A glutamate on a helix, next to a hydrophobic patch and a strand available for backbone pairing, marks this site on a bacterial MIP18 family-like domain-containing protein. The binder is a nanobody. All structures and outcomes here are computed predictions, with no binding measured in the laboratory.

Target: MRDAFRSVYDPEFGVSVEDLGLIYDIRVDSGGRAMIEMTLTSMYCPAGEVILAGVQAAARAVPGVTDVEVSLVWTPAWTPDRLSAEARRQLGWGGTSLQG

Starting nanobody: EVQLVESGGGLVQAGGSLRLSCAASGFTYSILHTTWYRQAPGKEREWVAAIDKYGGTTYADSVKGRFTISRDNSKNTVYLQMNSLKPEDTAVYYCNVFLRLSRRTWRDYWGQGTQVTVSS

Folding the sequences together gives this model.
């Protein structure tokens, strides 16, 4: 399931939600309900609903998933430390200092 | 508590038209998007069309130009207008709504399905 989220992009960054580190937890129960806990890069992200819809669509497409629930959480707060190596490279942060 | 009711299916001759409805109730927040799927006997469920809360629409290539998805926000109802129907459109049609349940939680829900049969 986590690989499915590599096709869901944050339109502000052009980077997948998986590579941004927005997906905090993924559970699928015995009835096929996927329960996804995620965040956004800020509370004021104008693309938040687009990202939520993309996450639902990607999770729904996974074999065995019948229903999708997405919870938006703000703790722990997202920071750039959550970026994947690929995301750091795409944003120009790869191999350089970690200062903001 | 959340309820979806699909309607508008039936038997129609090839070249005919039907309008499907998906009416949603039992929630206090808003719908983010609604998606129509269909499933023919012995086949996998196929994505057909979607409409988001901003009115953006998308369609499967097999139905582009023939099907139109629309929404009436005053009734929390989404419609699928199906024109120029073909026998290969025969299927049970399902709506799926992704809606906000609370300040922090969104969940999808499925309708019961409505049968569309297109005869030659």

Numbering runs sequentially along each chain, without an antibody scheme. At the start, the nanobody's CDR1 and CDR2 meet the target helix carrying that glutamate, E49, while CDR3 pairs with the target's V68, V70 and L72. Every mutation is in the nanobody, and each mutant is built from and compared with the best design so far.

## Mutant 1: H33Y and D108T

H33 in CDR1 rests on the target's A53 and hydrogen-bonds to its Q56. D108 in CDR3 hydrogen-bonds to Q56 and the target's V68 backbone, close to the like-charged D67.

The mutant underperforms in silico, with no reliable pose. Tyrosine may crowd the helix, or threonine may miss the aspartate's hydrogen bonds.

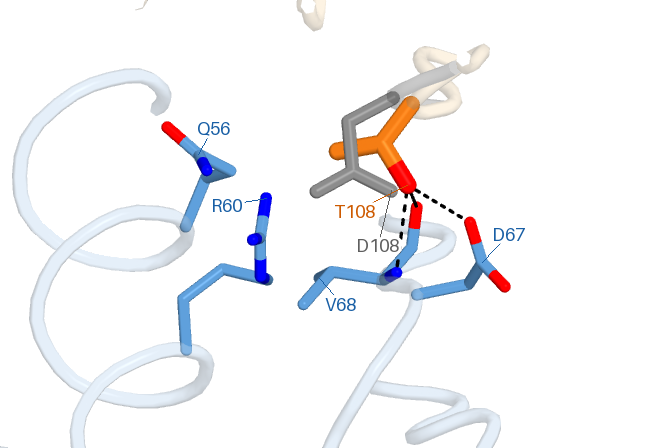
D108T beside the target's Q56, R60, D67 and V68, with the old side chain gray, the new one orange and target residues blue. In every panel, a dashed line is a polar contact in that particular model; the text counts only contacts that most of the models share.

## Mutant 2: Y54W and R104N

Y54 in CDR2 hydrogen-bonds to the target's E49, and R104 in CDR3 pairs backbones with the target's L72.

Predicted binding is stronger, making this the best design so far. W54 packs against both E49 and V50 of the target, suggesting that a broader ring suits this helix. N104 keeps the backbone bond, while the nanobody's R107 stops packing on the target's E69. Neither mutation can claim the gain alone.

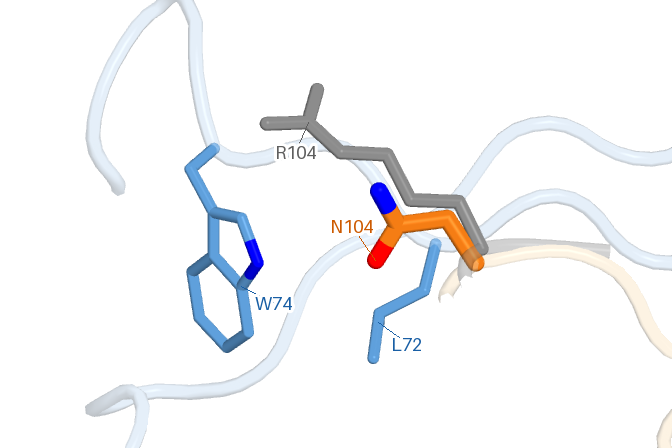
R104N near the target's L72 and W74.

## Mutant 3: F98Y and T105E

Both positions are in CDR3. F98 packs against the target's A53, Q56 and V70, and T105 against its E69.

Computed binding drops sharply, and the pose is uncertain. Tyrosine may force a hydroxyl into a largely nonpolar spot, and E105 may repel E69.

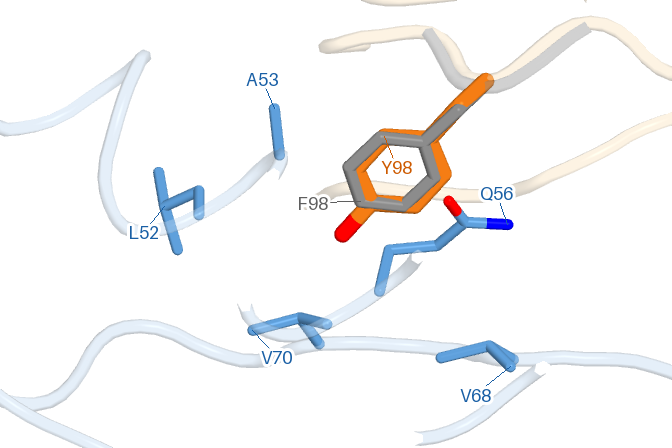
F98Y laid onto the earlier pose, among the target's L52, A53, Q56, V68 and V70.

## Mutant 4: N104L and R107M

N104 makes the backbone bond to the target's L72. R107, also in CDR3, lies near another positive charge, the target's R33.

This mutant is expected to be a much weaker binder and has no dependable pose. Removing a repulsion ought to help, so the contacts do not explain the loss.

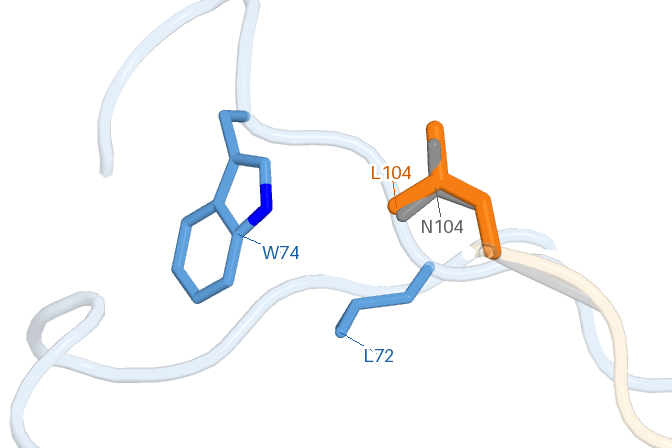
N104L near the target's L72 and W74.

## Mutant 5: K53R and F98Y

K53 in CDR2 forms a salt bridge with the target's E49, while F98 lies against its A53, Q56 and V70.

Predicted binding is greatly reduced, with no clear placement. Arginine preserves the charge, so suspicion leans toward the recurring F98Y, although the bulkier R53 could contribute.

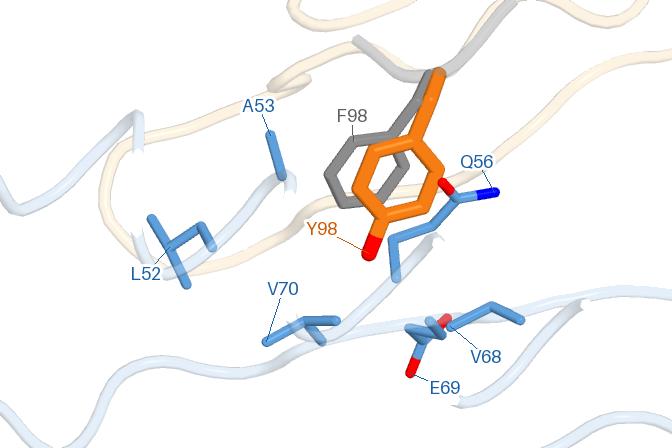
F98Y overlaid on the earlier pose, with the target's L52, A53, Q56 and V68 to V70.

## Mutant 6: W106I and D108R

W106 in CDR3 covers the target's L52 and L72 and pairs backbones with its V70. D108 hydrogen-bonds to the target's Q56 and V68.

The mutant underperforms badly in silico, and the nanobody moves to a different pose. I106 now touches the target's F13 and L91, while R108 bonds to the backbone of L91 and G94 near the like-charged R88. Replacing two anchors together probably undoes the original strand pairing.

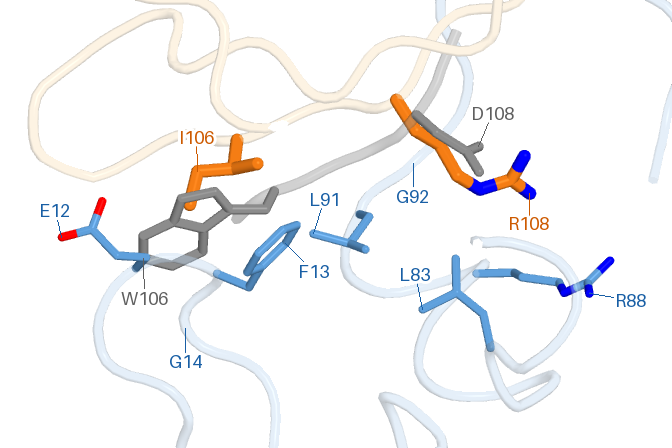
D108R and W106I, with the old binder laid onto the new pose near the target's F13, R88 and L91.

## Mutant 7: S30H and H33T

In CDR1, S30 only grazes the target's E49, whereas H33 packs on its A53 and Q56 and hydrogen-bonds to the latter.

Computed binding goes up, and this becomes the best design so far. H30 packs against E49 and hydrogen-bonds to it, and the nanobody's W106 gains a hydrogen bond to E49 too. T33 merely brushes A53. Better engagement of the glutamate plausibly outweighs the lost Q56 bond, though the smaller threonine may also help.

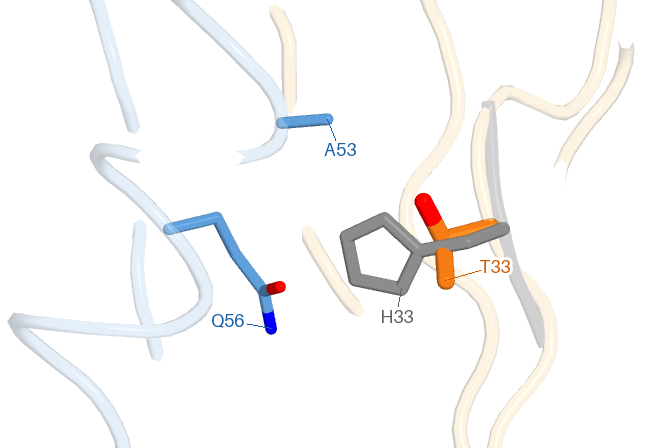
H33T beside the target's A53 and Q56.

## Mutant 8: L32Y and F98Y

L32 in CDR1 packs against the target's E49. F98 now contacts the target's L52 as well as A53, Q56 and V70.

Predicted binding is far weaker, and no pose is trustworthy. F98Y has accompanied a large loss with three different partners, suggesting little room for its hydroxyl. Y32 may add crowding of its own.

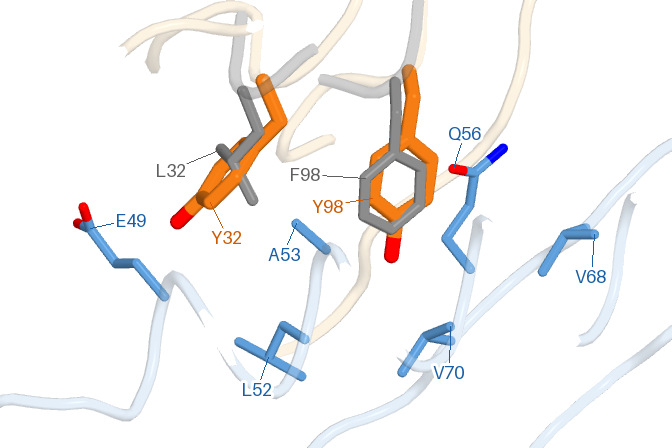
F98Y and L32Y among the target's E49, L52, A53, Q56, V68 and V70.

## Mutant 9: F98T and R107W

F98 sits between the target's helix and its V70, and R107 is near the target's R33.

Computed binding falls steeply, leaving the pose unresolved. Threonine probably cannot fill the ring's space, and tryptophan may fit poorly beside the charged strand residues.

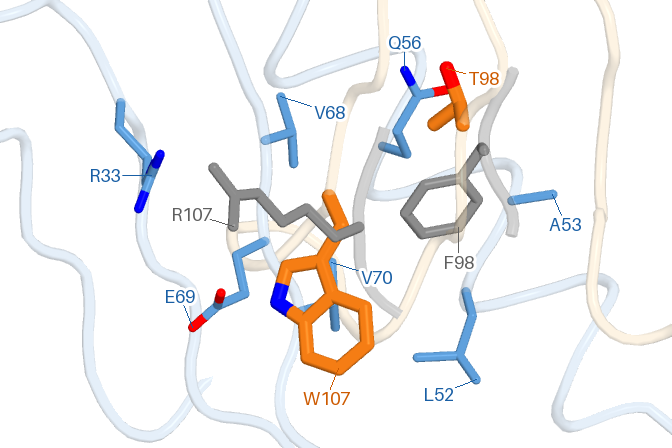
R107W and F98T laid onto the earlier pose, near the target's R33, L52, Q56, E69 and V70.

## Mutant 10: R100G and N104S

R100 in CDR3 makes only glancing contact with the target's E49, and N104 pairs with the target's L72.

The mutant is expected to be a weaker binder. G100 has no persistent contact, while S104 keeps the backbone bond and packs on L72. The nanobody's W106 loses its E49 bond and L72 packing, and its T105 leaves the target's E69. Glycine may loosen the loop and unsettle these neighbors.

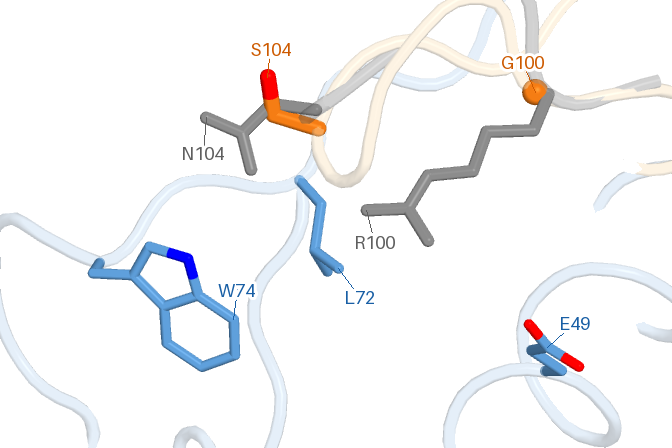
N104S and R100G with the target's E49, L72 and W74.

## Mutant 11: H30G and R100L

H30 packs on the target's E49 and hydrogen-bonds to it, while R100 skims the same residue.

Predicted binding is reduced. Neither replacement holds a contact, and the nanobody's W106 again loses its E49 bond. Removing a hydrogen-bond partner and a nearby positive charge likely leaves the glutamate less well matched.

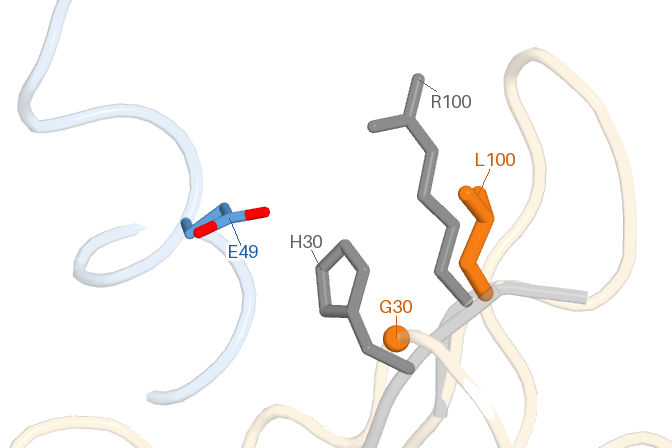
H30G and R100L around the target's E49.

## Mutant 12: L32Y and W106Y

L32 leans on the target's E49. W106 hydrogen-bonds to that glutamate, covers the target's L52 and L72, and pairs with its V70.

In silico, the mutant underperforms by a wide margin and finds no settled pose. Tyrosine may not reproduce the indole's combined reach and hydrogen bonding, but L32Y could also be responsible.

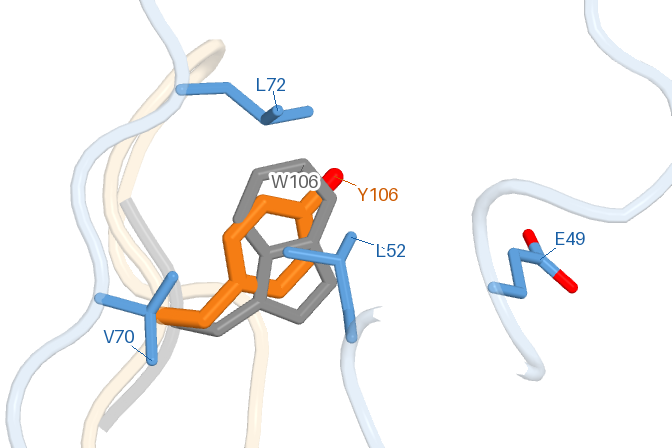
W106Y with the target's E49, L52, V70 and L72.

## Mutant 13: L32F and D108Y

L32 contacts the target's E49, and D108 bonds to its Q56 and V68.

A much weaker binder is expected, with the placement in doubt. Either ring may be too large for its position, and tyrosine probably cannot mimic the aspartate's short-range hydrogen bonds.

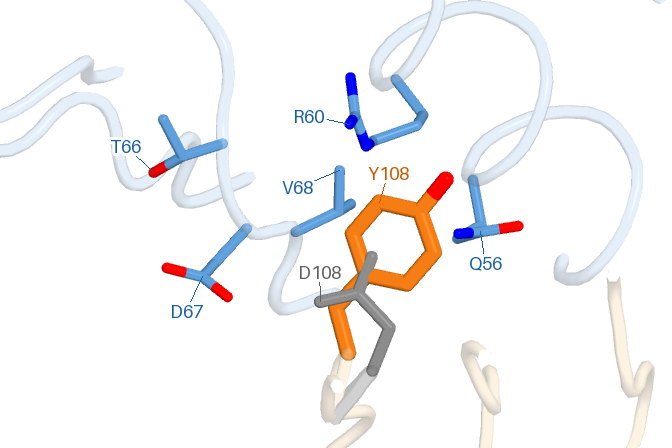
D108Y overlaid on the earlier pose, beside the target's Q56, R60, T66, D67 and V68.

## Mutant 14: F98D and R107T

F98 packs on the target's L52, A53, Q56 and V70, while R107 neighbors its R33.

Computed binding goes down heavily, with no convincing pose. Burying a charge among nonpolar residues is a likely cost, though every mutant replacing R107 so far has also fared poorly.

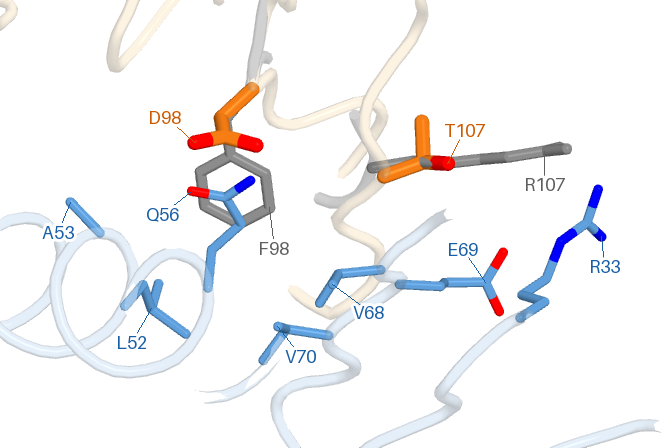
F98D and R107T laid onto the earlier pose, near the target's R33, L52, Q56, E69 and V70.

## Mutant 15: L32K and W106I

L32 rests against the target's E49, and W106 links that residue to the target's L52, V70 and L72.

Predicted binding is much weaker, and the pose is unreliable. Lysine could in principle pair with E49, but isoleucine lacks both the indole's broad face and its hydrogen-bond donor. Either change may matter.

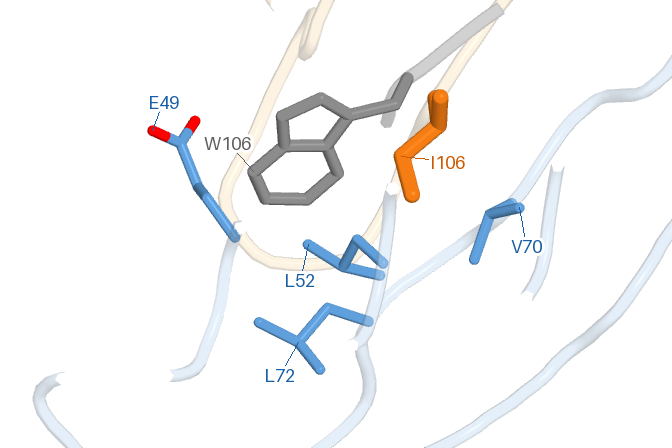
W106I overlaid on the earlier pose, with the target's E49, L52, V70 and L72.

## Mutant 16: F98L and R100G

F98 fills the space by the target's L52, A53, Q56 and V70, and R100 lightly touches its E49.

The mutant greatly underperforms in silico, without a clear pose. R100G accompanied a milder loss in mutant 10, hinting that even hydrophobic leucine cannot replace the flat ring.

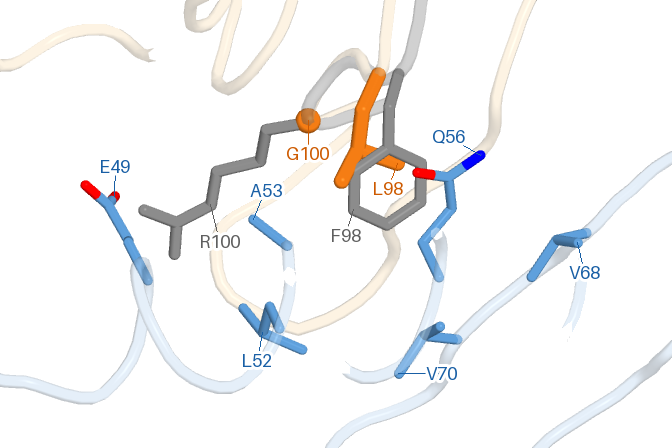
F98L and R100G among the target's E49, L52, A53, Q56, V68 and V70.

## Mutant 17: W54V and D108F

W54 covers the target's E49 and V50, and D108 hydrogen-bonds to its Q56 and V68.

Predicted binding is sharply reduced, and the placement is uncertain. Valine offers less packing surface and phenylalanine has no side-chain hydrogen bonds, so both sides of the interface may suffer.

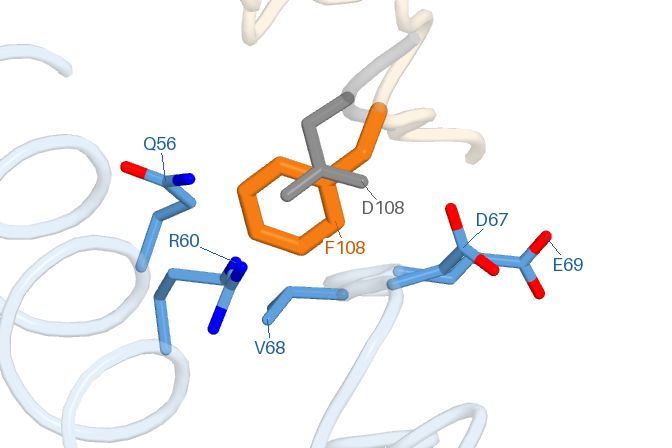
D108F laid onto the earlier pose, near the target's Q56, R60, D67, V68 and E69.

## Mutant 18: N96L and L101I

In CDR3, N96 just reaches the target's Q56, and L101 has no lasting target contact.

Predicted binding is improved, giving a new best design so far. L96 and the framework's Y37 now pack on the target's R60, and the framework's R45 is no longer close to that like charge. D108 gains packing on Q56, while F98 loses its contacts with the target's L52 and A53. Leucine plausibly suits the hydrocarbon stem of R60. I101 still makes no steady contact, but an indirect effect is possible.

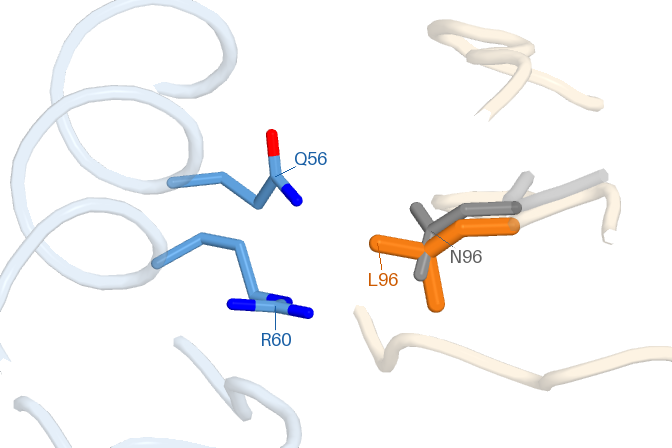
N96L beside the target's Q56 and R60.

## What this target wants

Mutant 18 is the best design overall, carrying S30H, H33T, Y54W, N96L, L101I and R104N. Its interface is modelled with confidence, and its predicted binding is far stronger than the starting design's.

Final nanobody: EVQLVESGGGLVQAGGSLRLSCAASGFTYHILTTTWYRQAPGKEREWVAAIDKWGGTTYADSVKGRFTISRDNSKNTVYLQMNSLKPEDTAVYYCLVFLRISRNTWRDYWGQGTQVTVSS

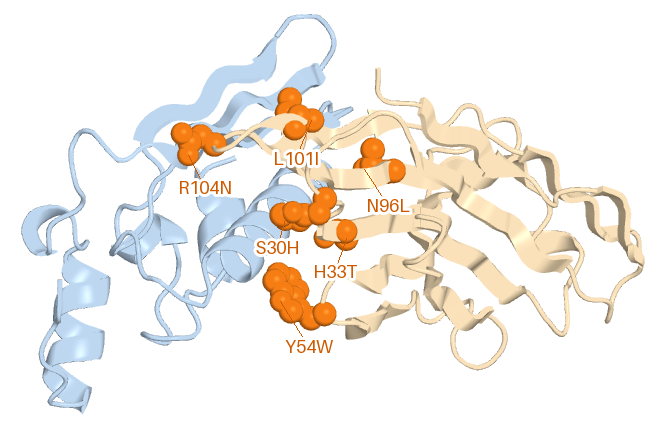
The final complex, with the target pale blue, the nanobody pale orange and side chains that differ from the start as orange spheres.

Because mutations came in pairs, individual preferences remain inferences. The predictions favor surrounding the target's E49 with hydrogen-bond partners at nanobody H30 and W106, a positive charge at K53, and packing from L32 and W54. They favor aromatic rings at F98 and W106 over the target's hydrophobic patch, and hydrophobic cover for its R60 from L96, Y37 and W110.

Along the target's strand, they favor preserving the backbone pairing of N104, W106 and D108, with the compact aspartate also bonding to the target's Q56. R107 seems worth keeping despite the target's nearby R33, and it ends in a salt bridge with the target's E69.

Avoid replacing F98, W106 or D108, putting rings or lysine at position 32, or stripping polar partners from the glutamate: every mutant that does so has weaker predicted binding.